# Editing a nanobody against a Micromonosporaceae transcriptional regulator

The starting design is a nanobody with no settled way of sitting on its target, a transcriptional regulator from Micromonosporaceae, or possibly one domain of it. All structures and binding outcomes here are computed, not measured.

Target: MAETLTALHGPTEGTVTLPRHLDWSGQAEYDLDRPARLASMYKVVLTEASTAEDLHTWLDADLLRRLWPTLWLPPQLRQRWEEAFPELAATRSNAA

Starting design: QVQLQESGGGLVQAGGSLRLSCVASGRTISDNTNVWFRQAPGKERKFVAAITRRRTKYAESVKGRFTISRDNAKNTVHLQMNSLKPEDTAVYYCHSIDAKYGEDYWGKGTQVTVSS

Folding the sequences together gives this model.
């Protein structure tokens, strides 16, 4: 679990290749300028991260807030994040 | 691979300024996300500032006082620290994220001490 959202300082544009421990699918390359690929990378990192550093390195706070309302996540994972970061829960009430 | 070396730390009185440098060797870091963190003894490492190709970001506690910049010709990232306060005392670390290859690198840190 990330310690604070402001610690999330990952890449926000261009092509990203995730390290193997986060994405071992052989399709670890993501073009963040394509919205569907950006969302897919965020789902992968959120579900596969094993350390807070994985989250800090590969996710960006502003992008996470923007994507949060539309990301498909396991319900327990989503709940843990929204309990730790109430501002993410708020994005769902403000997104249309 | 990439090696990062921080420099420019030291002892300074409150209200003073320091300029930190993070010099990379190996591959260029000009397209990386380059980040400064700091860590006070016994505390968590905290975000200070980041620079990408397109934008800069700052922690609220340093906004207006610190400036991150990049010198691509020298493969170096800088942190200009003005109006320093005792609470800025920490080891400052450089972090570089090479998104293209899925790699990230840390420097060894440089001590900044701000006396009152």
């Amino acid at each position: 679990m990330a310690e604070t959202l402001t610690a999330l300082h990952g890449p926000t544009e261009g092509t990203v290749t995730l390290p193997r421990h986060l994405d071992w699918s052989g399709q670890a390359e993501y073009d963040l300028d394509r919205p569907a690929r950006l969302a897919s990378m965020y789902k992968v990192v959120l579900t596969e991260a094993s350390t807070a550093e994985d989250l800090h390195t590969w996710l960006d706070a502003d992008l996470l807030r923007r994507l949060w309302p539309t990301l498909w996540l396991p319900p327990q994972l989503r709940q843990r994040w929204e309990e730790a970061f109430p501002e993410l829960a708020a994005t769902r009430s403000n997104a249309a | 691979q990439v090696q990062l070396q921080e420099s420019g730390g030291g002892l300074v009185q409150a209200g003073g300024s320091l300029r930190l440098s993070c010099v990379a060797s190996g591959r260029t870091i000009s397209d990386n996300t380059n980040v400064w963190f700091r860590q006070a003894p016994g505390k968590e490492r905290k975000f200070v500032a980041a620079i990408t190709r397109r934008r800069t970001k700052y922690a609220e506690s340093v906004k207006g006082r610190f400036t991150i910049s990049r010198d691509n010709a020298k493969n170096t990232v800088h942190l200009q620290m003005n109006s320093l306060k005792p609470e800025d005392t920490a080891v400052y670390y450089c972090h570089s994220i090479d998104a293209k290859y899925g790699e990230d690198y840390w420097g060894k840190g440089t001590q900044v001490t701000v006396s009152s």

Numbering runs sequentially along each chain, without an antibody scheme. Residues belong to the binder unless marked as the target's.

1. Judged against the starting design, R54E+R55K+A99I+Y101R has a firmer predicted hold and becomes the working design. A defined pose appears. In CDR3, I99 lies against target V16 and W58 and pairs its backbone with target T17, which R101 only grazes. In CDR2, K55 forms a salt bridge with target D60, while E54 rests against target E13 despite their like charges. The larger hydrophobic side chain at 99 is a plausible anchor, though no edit is isolated.

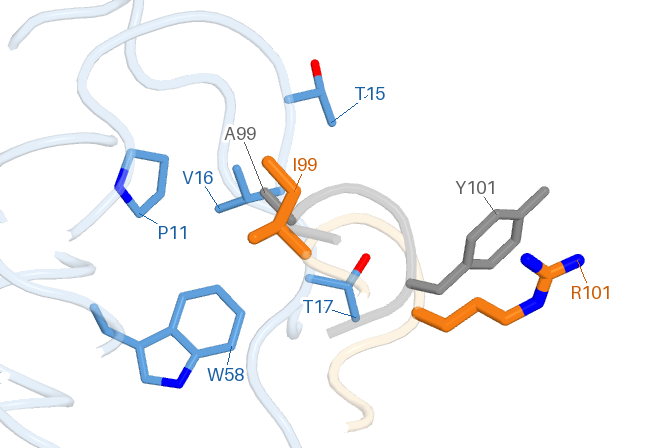
A99I+Y101R near target V16, T17 and W58, with old side chains gray, new ones orange and target residues blue. Throughout, dashed lines are the polar contacts of just the one model drawn; the description keeps to bonds found in a majority of the models.

2. Under T33E+K55T+I97F+G102T, predicted affinity falls steeply. The candidate has no reliable pose. T33 only brushes target H9 in the working design, but K55 pairs with target D60, I97 sits on target T57 and W58, and G102 bonds backbone to backbone with target T17. Disturbing any of these three could be costly.

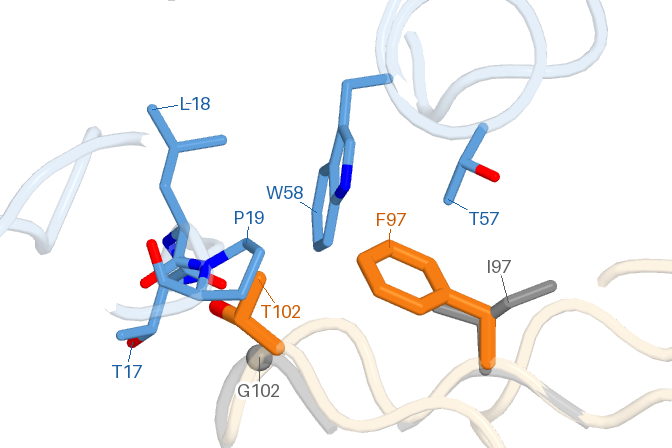
G102T+I97F laid onto the earlier pose, beside target T17, P19, T57 and W58.

3. K55I+I97Q is predicted to perform far worse than the working design. Again no placement is convincing. Isoleucine cannot replace the salt bridge to target D60, and glutamine brings a polar amide to the packing site on target T57 and W58, so both edits are suspect.

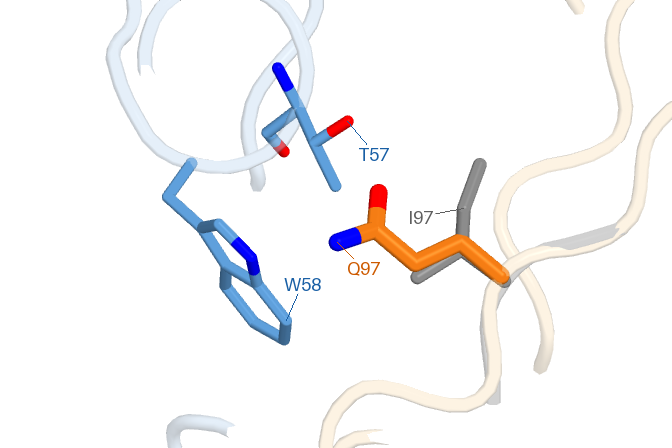
I97Q laid onto the earlier pose, beside target T57 and W58.

4. The expected effect of D31T+K100R is stronger binding, and both edits are kept. R100 retains the hydrogen bond from its backbone to target T17 and adds one to the backbone of target T15, probably through the guanidinium's longer reach. Position 31, in CDR1, makes no lasting contact before or after.

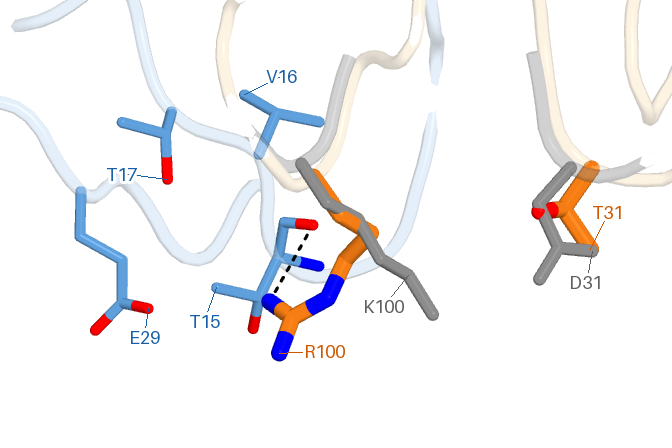
K100R+D31T with target T15, V16, T17 and E29.

5. Compared with the working design, T33N+R53N has a much looser modelled hold. N33 turns a glancing contact with target H9 into a hydrogen bond to its backbone, but N53 loses the arginine's bond to the backbone of target E13. Trading one bond for another does not readily explain so large a drop.

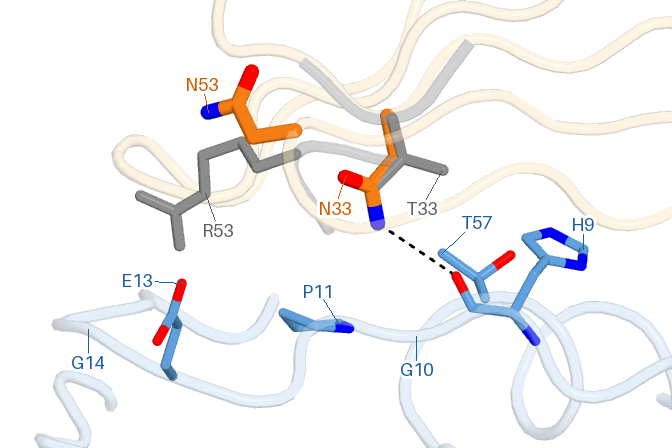
T33N+R53N near target H9, G10, P11 and E13.

6. With T28S+H95R, computed affinity moves downward. Position 28 stays clear of the interface. Where H95 skims target E53, R95 hydrogen-bonds to target T57. Elsewhere, however, the salt bridges from K55 to target D62 and from K57 to target D60 disappear, as does the G102 backbone bond to target T17. These losses may outweigh the local gain.

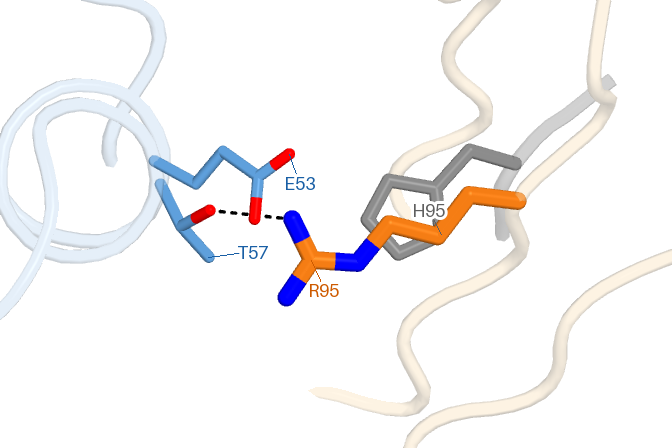
H95R beside target E53 and T57.

7. I97L+G102R performs far worse than the working design in prediction. No dependable pose remains. Leucine moves the branch point of the side chain lying on target T57 and W58, and arginine adds bulk where glycine's backbone meets target T17. Either could spoil a close fit.

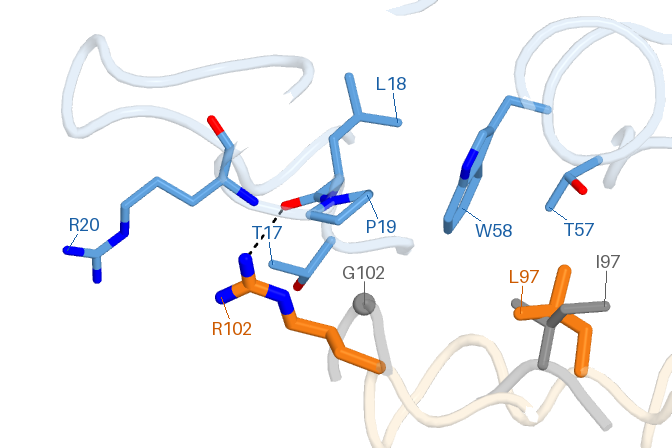
G102R+I97L with target T17, P19, T57 and W58.

8. T33N+V35I+I97L+R100K is expected to weaken binding greatly. This candidate also fails to settle. It enlarges V35, which rests on target H9, alters the marginal T33 nearby, and removes the arginine that reaches target T15. I97L recurs, raising suspicion of leucine without establishing it as the cause.

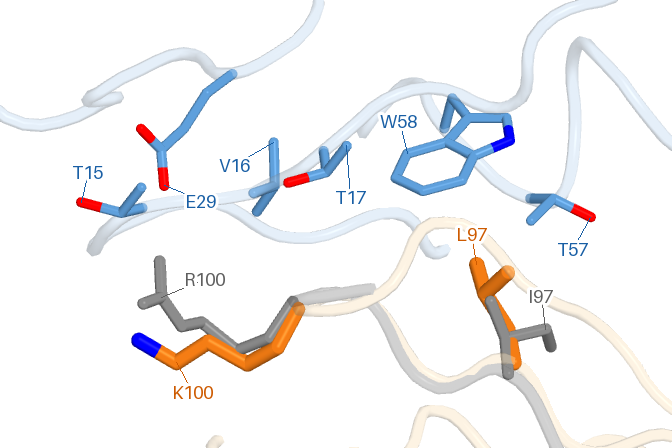
I97L+R100K with target T15, T17, T57 and W58.

9. The predicted hold of K57M+G102K is far looser than the working design's. Its placement is uncertain. Methionine lacks the charge with which K57 pairs with target D60, and once more a side chain is added at the glycine bonded to target T17.

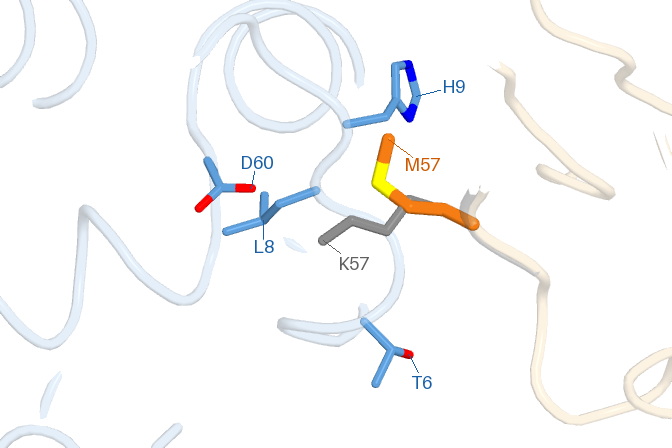
K57M laid onto the earlier pose, near target L8, H9 and D60.

10. Under I97V+D104E, predicted affinity rises, and this becomes the working design. V97 keeps the packing on target T57 and W58 with a smaller, still β-branched side chain. E104 approaches the like-charged target D54, whereas D104 had no regular partner. E54 leaves its packing on target E13 and bonds to the backbone of target T12, while K55 and K57 lose their bridges to target D62 and D60, respectively. A small reseating may help, but the contacts give no clear explanation.

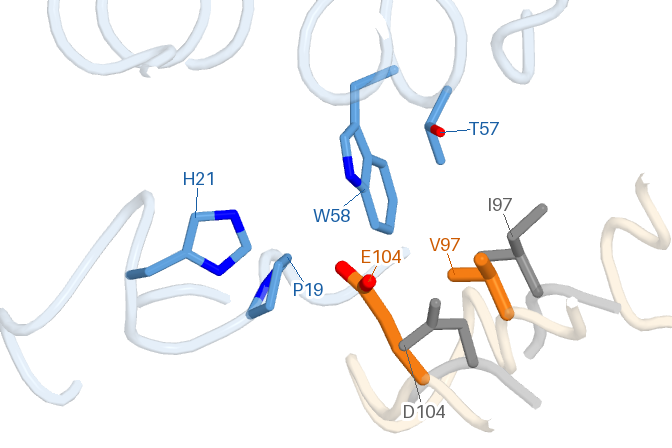
I97V+D104E with target P19, H21, T57 and W58.

11. A50P+V97I+I99V+G102A is modelled as performing worse than the working design. P50 still meets target H9, but I97 only grazes target T57, and V99 keeps target V16 and W58 while losing target P11. A102 leans on target T17 and P19 without glycine's backbone bond. The bonds from E54 and R100 to the target backbone also go. New salt bridges from K46 to target E3 and K55 to target D62 apparently cannot offset a poorer CDR3 fit.

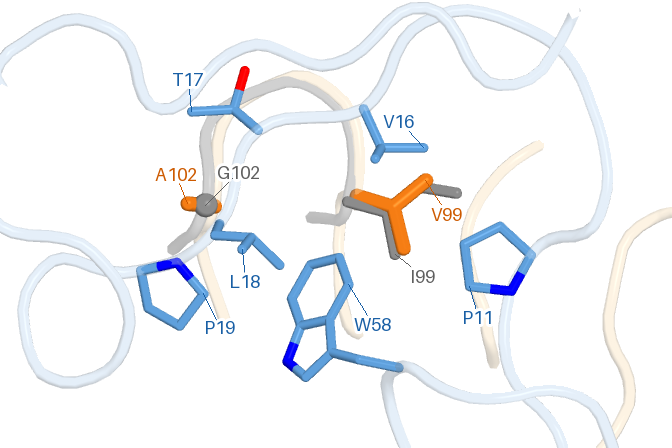
I99V+G102A with target P11, V16, T17, P19 and W58.

12. The predicted effect of A50K+R53H is much weaker binding. The candidate finds no consistent seat. A long, charged lysine probably crowds the spot where alanine meets target H9, and histidine may be too short to make arginine's bond to the backbone of target E13.

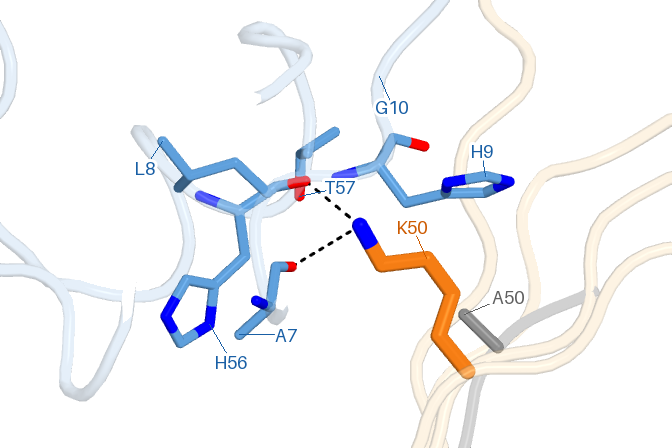
A50K near target L8, H9, G10 and T57.

13. Judged against the working design, R100Q+E104P has a far looser computed hold. Q100 keeps the backbone bond to target T17 but loses the bond to target T15, and E54 releases the backbone of target T12. P104 removes the like charge near target D54 yet makes no stable contact, and its rigid ring may distort CDR3.

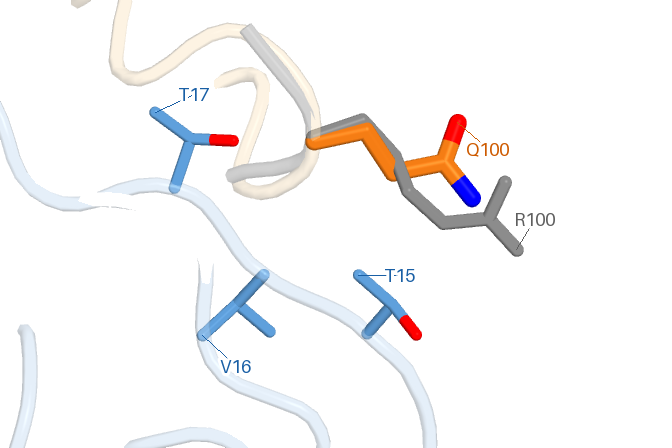
R100Q beside target T15, V16 and T17.

14. With E54D+E104L, modelled affinity declines. E54 packs against target T12 and hydrogen-bonds to it twice, whereas aspartate, one methylene shorter, scarcely reaches it. R53 also loses its bond to target E13. L104 gains packing on target P19 and K57 a bond to the backbone of target L8, seemingly too little in return.

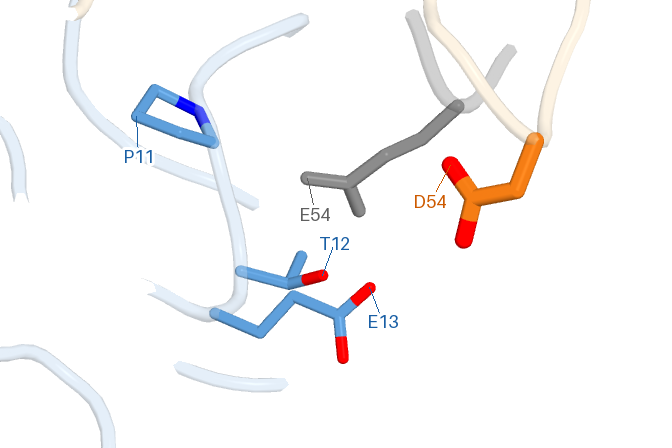
E54D beside target P11, T12 and E13.

15. K57S+R100Y+R101L+E104L is predicted to perform worse than the working design. S57 swaps packing on target H9 for a hydrogen bond, position 101 stays peripheral, and L104 again meets target P19. Y100 keeps the backbone bond to target T17 but not arginine's bond to target T15, and E54 loses the backbone of target T12. Those two losses, shared with candidates 11 and 13, may contribute.

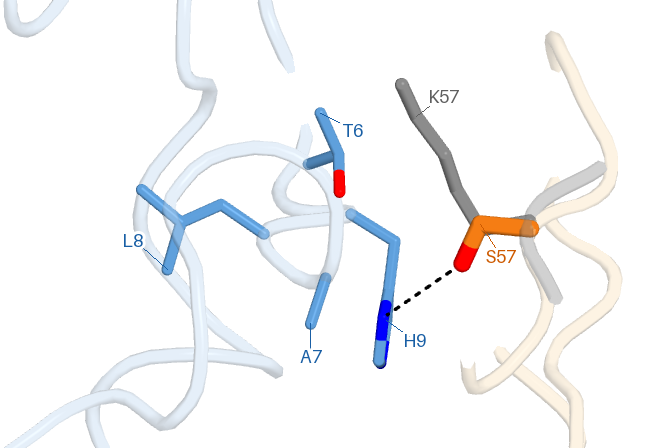
K57S beside target T6, A7, L8 and H9.

16. N32L+H95R is expected to strengthen binding, and both edits are carried forward. Neither original residue has a persistent contact here, nor does L32, but R95 hydrogen-bonds to target T57. Packing is gained by K55 on target H9, E104 on target P19 and W106 on target E53, although R53 and R100 lose their bonds to target E13 and T15. H95R made the same bond in the unsuccessful candidate 6, so the difference may lie in its partner edit or in the intervening I97V+D104E.

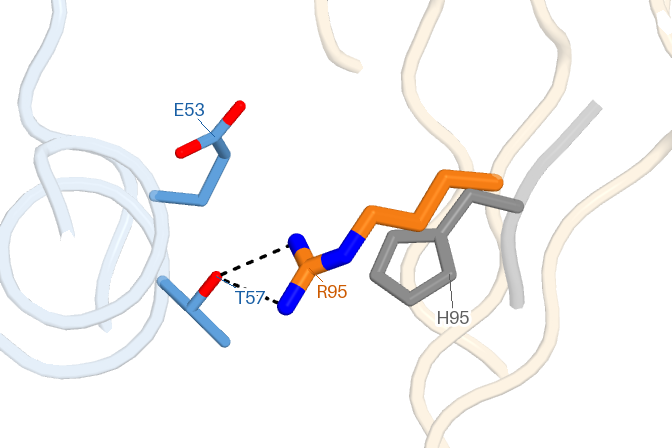
H95R with target E53 and T57.

17. Relative to the working design, A50G+K55R+I99A+R100Q has a much looser predicted hold. The pose is no longer defined. Alanine strips away most of the side chain covering target P11, V16 and W58, and glycine removes the methyl against target H9. Arginine keeps K55's charge but may not reproduce its fit among target H9, G10 and D60. Glutamine could in principle keep position 100's backbone bond.

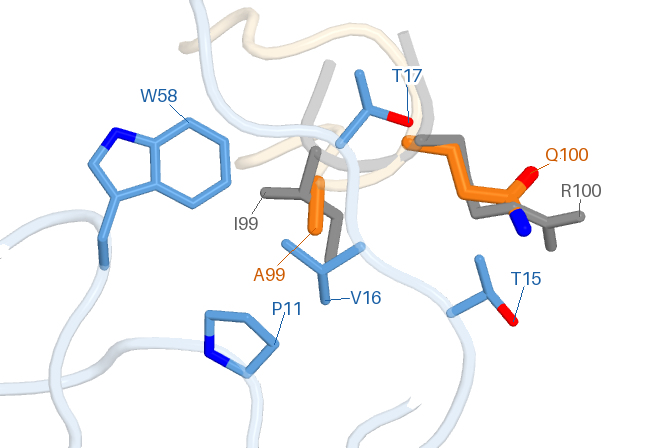
I99A+R100Q with target P11, V16, T17 and W58.

The best design overall is candidate 16, which carries D31T+N32L+R54E+R55K+H95R+I97V+A99I+K100R+Y101R+D104E. It is predicted to bind far better than the start, with moderate confidence in its interface.

Final design: QVQLQESGGGLVQAGGSLRLSCVASGRTISTLTNVWFRQAPGKERKFVAAITREKTKYAESVKGRFTISRDNAKNTVHLQMNSLKPEDTAVYYCRSVDIRRGEEYWGKGTQVTVSS

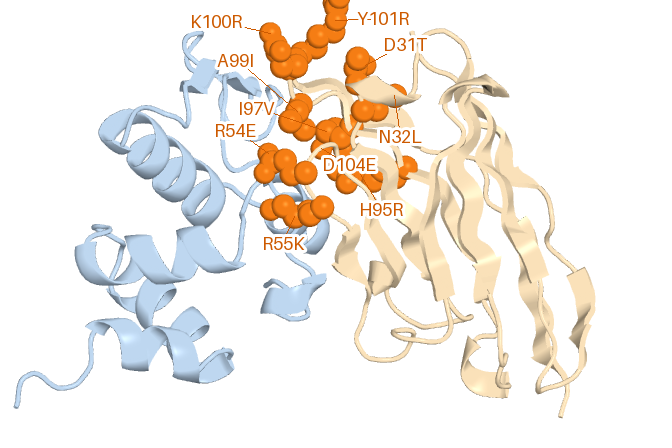
The final complex, with the target pale blue, the binder pale orange and side chains that differ from the start as orange spheres.

Because edits always came together, the preferences at single positions are inferences. The predictions favor a CDR3 that lays β-branched hydrophobic residues over target W58, with valine at 97 and isoleucine at 99. The backbones of I99, R100 and G102 hold target T17, and R95 can add a bond to target T57 in the right setting.

They also favor enclosing target H9 with V35, a small A50, T52, K55 and K57. Lysine at 55 additionally pairs with target D60, and glutamate at 54 has the length to reach target T12. The framework contributes too, with F37, R45 and W106 around target E53, and K46 and F47 at target E3.

The predictions disfavor designs that replace G102 or K55, shorten residue 54 or 99, put leucine, phenylalanine or glutamine at 97, or introduce lysine at 50 or proline at 104. Preserving close packing and backbone pairing appears to matter more than collecting salt bridges or removing every like-charge neighbor.